# Minibinder mutations against a Hoylesella PepSY-like protein

This site on the Hoylesella beta-lactamase-inhibitor-like PepSY-like domain-containing protein posed two chemical problems. Its strands and loops mixed acidic, basic and aromatic side chains, while its N-terminal helix was largely hydrophobic. An 83-residue helical minibinder had to fit both. All structures and outcomes here were computed, not measured.

Target sequence: MKKLFTLAFALILSVTGSAKQEASVSGMTFGMDYTQAVQQIEAQFGKPAIATEQQLTYNDVQFMGIRFHQVNFKFGQNKSGNIVLNEARFTVLSKDKHSAQRFTQLIAKKMEADYPDLSMDIEDDGAPFYKGGSSPVDNSRLFTIYQFRQNGKYASVLRFGPIRF

Starting binder: MTLDELFEELFDFASKNRNIRHQFSEKQIKAFLKFIIKELSKQGYSVDEISSIIYEFLYEAIKVLKENNDSDSVFKLFMKFFN

The two are predicted to dock like this:
């Protein structure tokens, strides 16, 4: 049971993998190898506050006319074992739920300009949940926009991926 | 209850849960549920046993996702739960 479930679980989450090798969004190329992706990201966003083998972290980033308090770029292995960019998170922190909801809606309005097929659902607490775009690997959503509670504050996030290349 | 009816029930539960849908698309949820129901059925579990096993996993996954908001935590949980 061990080996089959391990391999099958990873394959299930990557069901349509390898249809496309990359997706580019505003100076970010998902599926690009670590070295090239870091160069591209740094060209657009400058030097990261924190850099590890699997993540770059930025503070106080302007993106789409919104000041994001934190941006995280994550890297993971593709099917060939190469480390590629597979996720980006743009986070706004707010002191209360209503402010977070306003930022969630503002981000969605900005994204709707390029993704007019953006869809919205309502979470069980009344908060909006948005999804849009098309992942290059399986044509599921490319990004989500939602809110959650984090360390006594509320967070609104624009999240690209994760994409399982 | 049939295995198809169980699938639809589990899919409705998982796809509407905010912690799960923040991390996983509907396609990913469907692929997982189809796989795990099929594997447990091959191992001879009844529909009720399959339901209990998968709900237990999903509730544990929700707990992990509330804390970490990260799909890699679910991968680690899956390995621990089914091994």
């Amino acid at each position: 049971m061990k080996k089959l479930f391990t391999l099958a679980f990873a394959l299930i989450l990557s069901v349509t993998g390898s249809a496309k090798q990359e997706a580019s969004v505003s100076g970010m190329t998902f599926g690009m190898d670590y070295t090239q992706a870091v160069q591209q990201i740094e060209a657009q966003f400058g030097k990261p506050a924190i850099a590890t083998e699997q993540q770059l972290t930025y503070n106080d980033v302007q993106f789409m006319g919104i000041r994001f308090h934190q941006v995280n770029f994550k890297f993971g292995q593709n099917k060939s074992g190469n480390i590629v960019l597979n996720e980006a998170r743009f986070t706004v922190l707010s002191k209360d739920k209503h402010s977070a909801q306003r930022f969630t809606q503002l981000i969605a309005k900005k994204m709707e300009a390029d993704y007019p097929d953006l869809s919205m659902d309502i979470e069980d607490d009344g908060a909006p949940f948005y999804k849009g775009g098309s992942s290059p690997v399986d044509n599921s959503r490319l990004f989500t926009i939602y809110q959650f509670r984090q360390n006594g504050k509320y967070a609104s996030v624009l999240r690209f991926g994760p994409i399982r290349f | 209850m049939t295995l198809d009816e169980l699938f639809e029930e589990l899919f409705d539960f998982a796809s509407k849960n905010r912690n799960i849908r923040h991390q996983f698309s509907e396609k990913q949820i469907k692929a997982f549920l189809k796989f795990i129901i099929k594997e447990l059925s091959k191992q001879g579990y009844s529909v009720d046993e399959i339901s209990s096993i998968i709900y237990e996993f999903l509730y544990e996954a929700i707990k992990v996702l509330k804390e970490n908001n990260d799909s890699d935590s679910v991968f680690k949980l899956f390995m621990k739960f089914f091994n």

Each design was made from the best binder so far, called the parent.

## Q to W at position 23, N to Y at position 69

Binder Q23 hydrogen-bonded to target R159, and binder N69 made a backbone hydrogen bond with target R89. Introducing both aromatics sharply lowered predicted affinity. No reliable pose emerged, perhaps because the rings crowded polar sites.

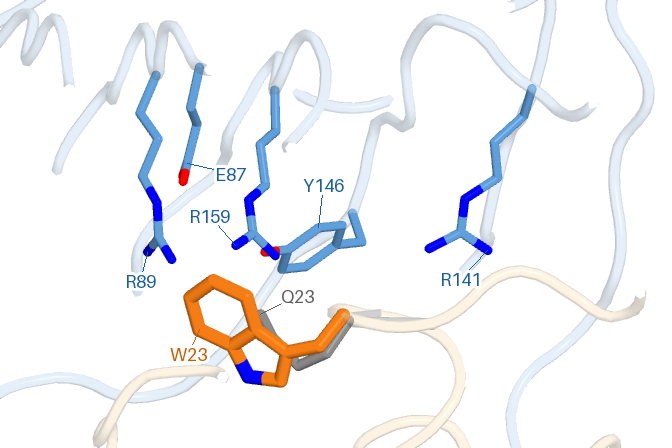
Q to W at position 23 on the parent's pose, with the old side chain gray, the new one orange, and target R89, Y146 and R159 blue. Only one of the repeated predictions is pictured each time, with dashes for its possible hydrogen bonds; only those that persist from model to model count as bonds in the text.

## N to Y at position 19

N19, in binder helix 2, had no steady target contact. The tyrosine variant was predicted to keep about the parent's affinity. The ring found no partner either, and was not retained.

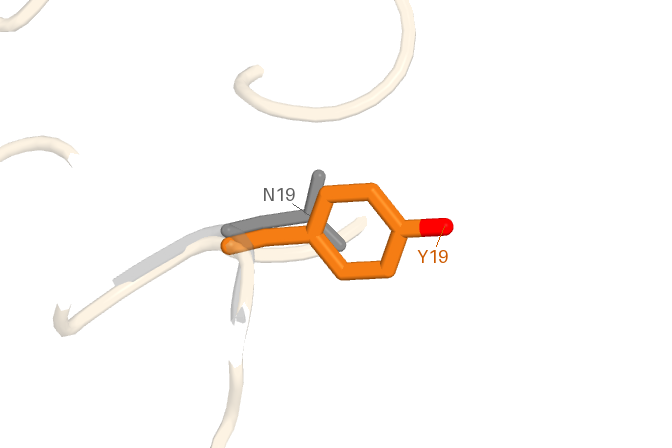
N to Y at position 19, with no target residue nearby.

## F to I at position 32, D to Y at position 70

Binder F32 lay against target F9, and the binder's loop residue D70 paired with target K74. Isoleucine and tyrosine here brought a large predicted regression. The binder could not be placed confidently; lost packing or lost charge pairing may have contributed.

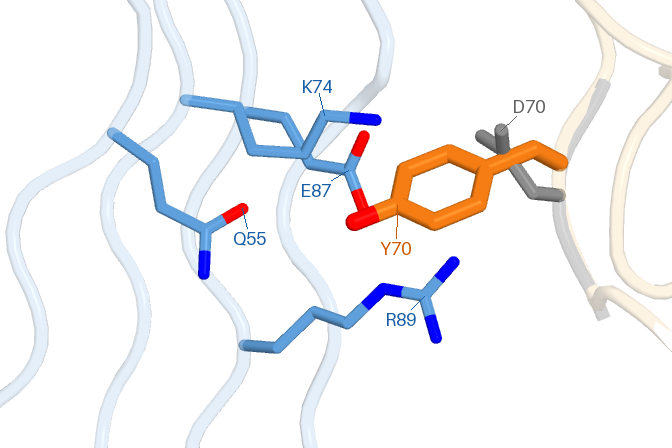
D to Y at position 70 on the parent's pose, near target K74, E87 and R89.

## R to E at position 21, F to Y at position 82

Binder R21 formed salt bridges with target D121 and E123, while binder F82 grazed target M1. Introducing glutamate and tyrosine greatly lowered modelled affinity. The pose became uncertain, plausibly because an acid now faced two acids, though neither mutation was tested alone.

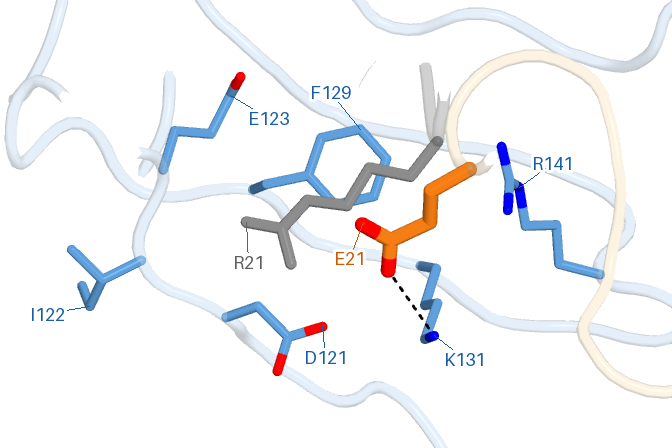
R to E at position 21, near target D121, E123 and F129.

## E to V at position 67

E67, in binder helix 4, lacked a steady target partner. The valine variant was expected to bind about as well as the parent. Valine also stayed off the interface and was not kept.

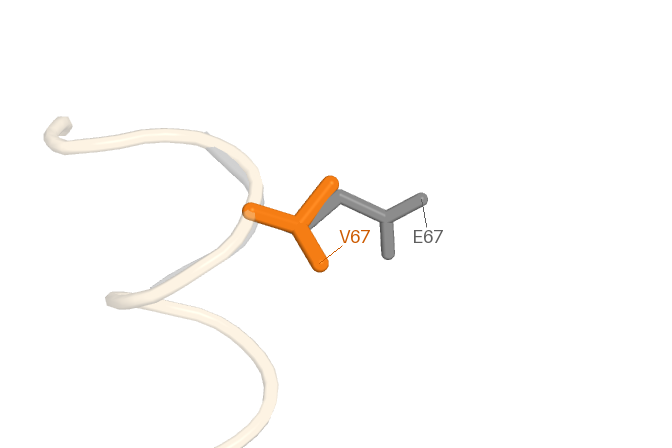
E to V at position 67, with no target residue close enough to draw.

## N to D at position 69, M to L at position 79

The binder's loop residue N69 had a backbone hydrogen bond with target R89, and M79 in binder helix 5 touched target T6. Aspartate and leucine gave a large predicted improvement, and this design became the parent.

D69 formed a salt bridge with target R89, hydrogen-bonded to target Y146 and rested against target F148, while L79 had no steady contact. A carboxylate plausibly suited the arginine and tyrosine hydroxyl, although the mutations were not separated.

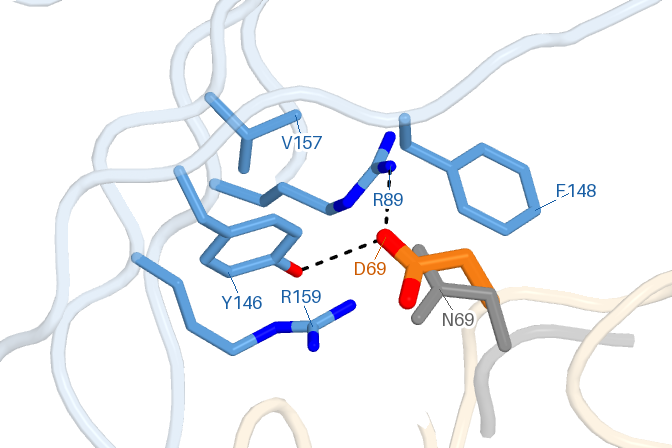
N to D at position 69, near target R89, Y146 and F148.

## F to M at position 32, F to L at position 35

In this parent's helix 3, F32 had no steady contact and F35 met target L7 and L11. Introducing methionine and leucine raised predicted affinity, and both were carried forward. M32 reached target L11 and V15, and L35 touched target L7, A10 and L11. Aliphatic side chains may have fitted this helical face better than rigid rings.

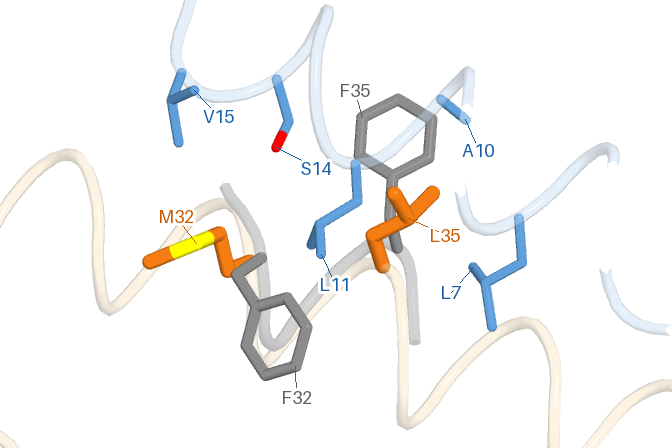
F to M at position 32 and F to L at position 35, near target L7, A10, L11 and V15.

## L to I at position 65

L65, in binder helix 4, only brushed target F148. The isoleucine variant was predicted to lose affinity. That contact stayed marginal, but binder Y45 and F75 lost their packing with target M1 and I12. Beta branching may have disturbed the helix.

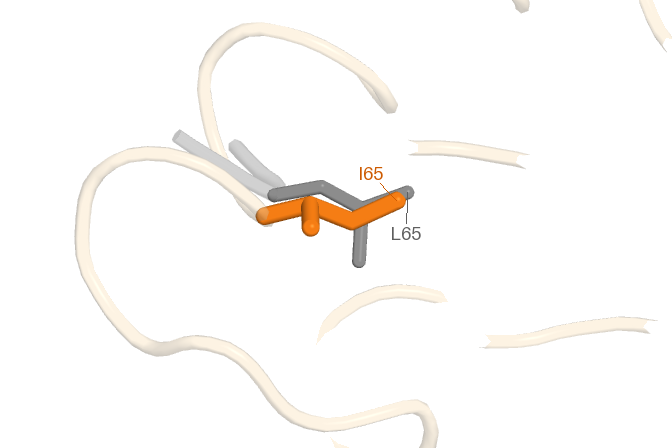
L to I at position 65, with no target residue close enough to draw.

## R to H at position 18, S to E at position 71

Binder R18 paired with target E123, D124 and D125, and binder S71 hydrogen-bonded to target R164. Histidine and glutamate produced a large computed regression. No dependable pose remained. Shorter, mostly neutral histidine probably served the acidic cluster poorly, though the glutamate may also have mattered.

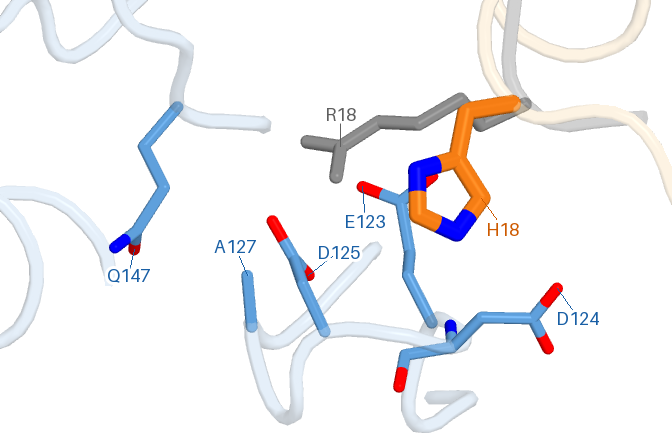
R to H at position 18, near target E123, D124 and D125.

## D to V at position 69, N to F at position 83

Binder D69 engaged target R89, Y146 and F148, while the binder's terminal N83 grazed target F5. Introducing valine and phenylalanine lowered predicted affinity steeply. The pose shifted, V69 scarcely reached target R89, and F83 found no steady partner. Losing the carboxylate's salt bridge and hydrogen bond was a likely contributor.

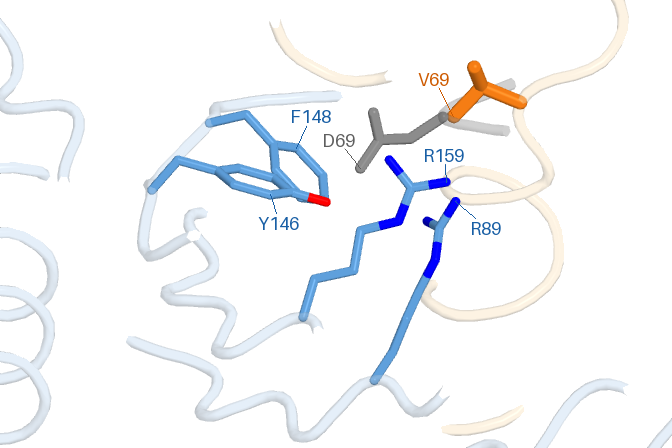
D to V at position 69, near target R89, Y146 and F148.

## S to W at position 25, N to V at position 83

The binder's loop residue S25 skimmed target S140 and R141, and binder N83 grazed target F5. The tryptophan and valine variant was predicted to lose much affinity. Its placement was unreliable, possibly because tryptophan was too bulky beside the target loop.

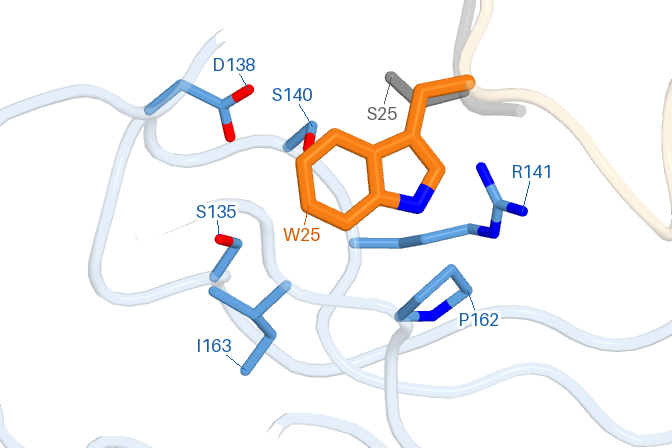
S to W at position 25, near target D138, S140 and R141.

## Q to L at position 43

Q43, in binder helix 3, lightly touched target M1, K2 and L4. Leucine brought essentially no predicted change and was not kept. It settled against target L4, apparently too peripheral a contact to matter.

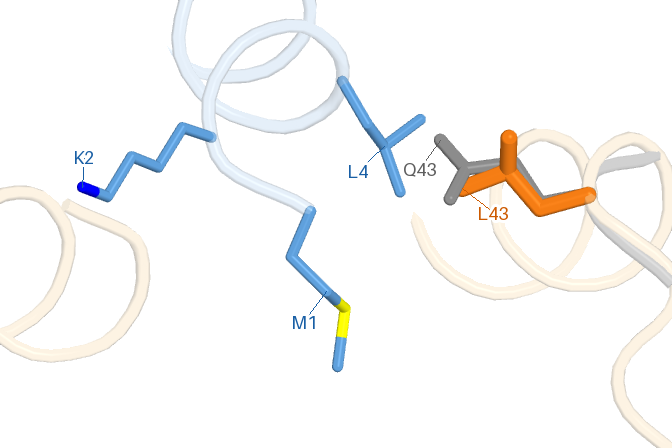
Q to L at position 43, near target M1, K2 and L4.

## L to F at position 35, D to N at position 69

Binder L35 met target L7, A10 and L11, and binder D69 bonded with target R89 and Y146. Reintroducing the starting residues sharply lowered modelled affinity. F35 contacted target F5, A8, F9 and I12, while N69 made only a backbone hydrogen bond with target R89. Since asparagine resembles aspartate in size, the missing charge was a plausible cause, alongside the changed helix packing.

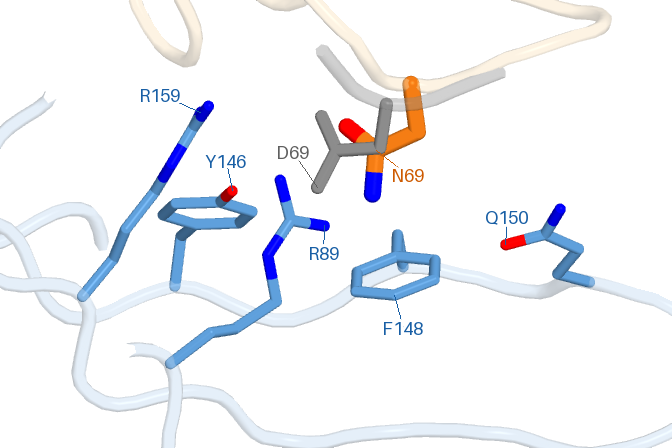
D to N at position 69, near target R89, Y146 and F148.

## Q to E at position 28

Q28, in binder helix 3, rested on target V15. The glutamate variant was predicted to gain affinity and became the parent. E28 formed a salt bridge with target R164, which also gained contacts with binder Q23 and F24. These apparently outweighed the nearby negative charge of target D138 and the loss of binder D72's bridge to that arginine.

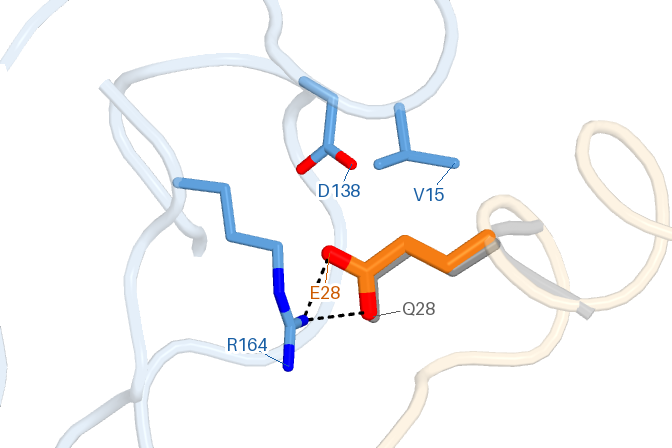
Q to E at position 28, near target V15, D138 and R164.

## F to L at position 24, E to D at position 39

Binder F24 lay against target R164 and made a backbone hydrogen bond with target R141; binder E39 touched target L7. Leucine and aspartate marked a predicted regression. L24 hardly reached either arginine and D39 had no steady contact, suggesting that one or both were too small.

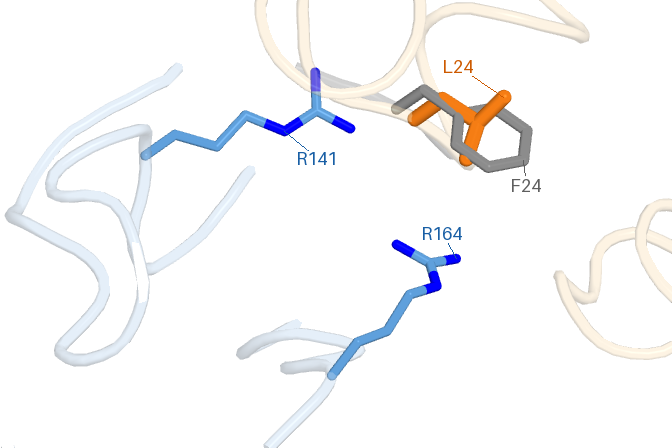
F to L at position 24, near target R141 and R164.

## F to W at position 82

F82, in binder helix 5, contacted target L4. Introducing tryptophan left predicted affinity about level, so the parent stood. The larger ring met the same leucine and added no partner.

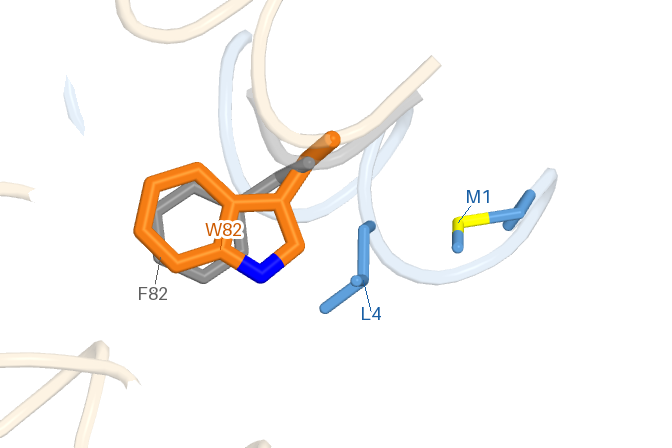
F to W at position 82, near target M1 and L4.

## L to F at position 35, L to E at position 79

Binder L35 and L79 touched target L11 and A8, respectively. The phenylalanine and glutamate variant was expected to roughly match the parent's affinity and was not adopted. F35 met target F5 and I12, while E79 only skimmed the target helix. Repacking may have compensated. This tolerance hinted that the earlier double reversion had suffered mainly at position 69.

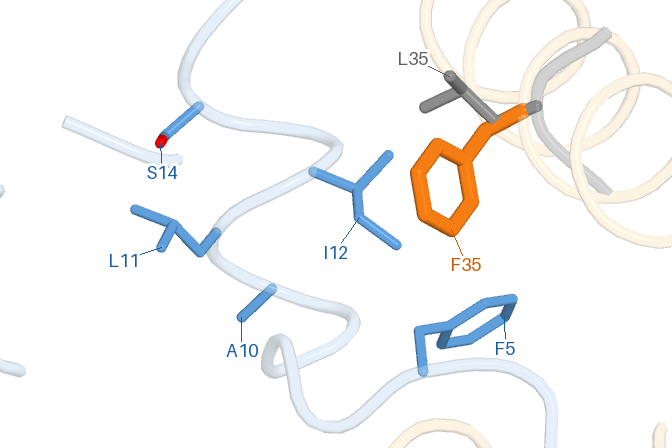
L to F at position 35, near target F5, L11 and I12.

## K to D at position 80

K80, in binder helix 5, had no steady target contact. Aspartate made no appreciable predicted difference and was not retained. It too lacked a partner, and contacts gained and lost along the target helix may have balanced.

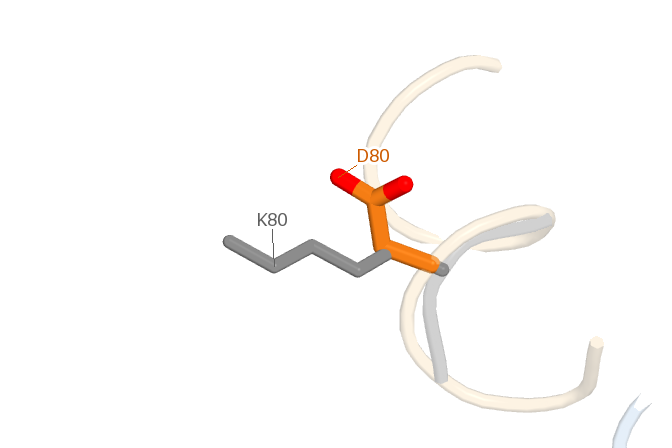
K to D at position 80, with no target residue nearby.

## The resulting binder and the target's preferences

The best design, predicted to bind far better than the start, carried Q to E at position 28, F to M at 32, F to L at 35, N to D at 69 and M to L at 79. Its interface was modelled with confidence.

Final binder: MTLDELFEELFDFASKNRNIRHQFSEKEIKAMLKLIIKELSKQGYSVDEISSIIYEFLYEAIKVLKENDDSDSVFKLFLKFFN

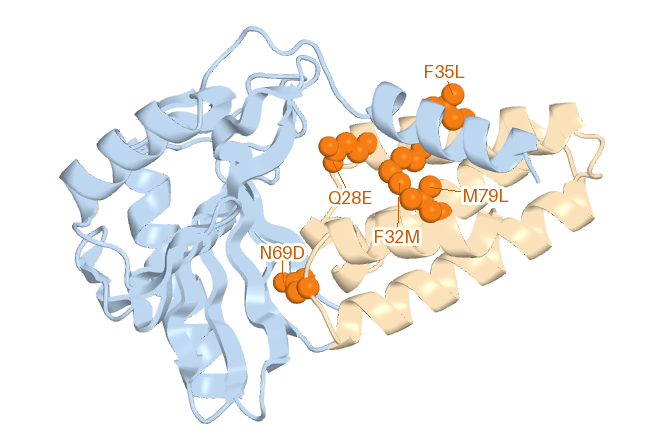
The final complex, with the target pale blue, the binder pale orange and mutated side chains as orange spheres.

The predictions favored charges matched patch by patch. Binder R18 and R21 faced the target's acidic stretch from D121 to D125, while binder carboxylates at 69 and 28 paired with target R89 and R164. Binder H22 and Q23 supplied hydrogen bonds, and binder F24 laid a ring against target R164. Among these positions, only 28 was tested by a single mutation.

Along the target helix, the models favored binder M32 and L35 together, supported by hydrophobic side chains at 78, 79 and 82, though several packing arrangements were tolerated. They disfavored designs that removed the paired charges, put bulky aromatics at binder positions 23, 25, 69 or 70, shortened 24 and 39 together, or placed isoleucine at 65.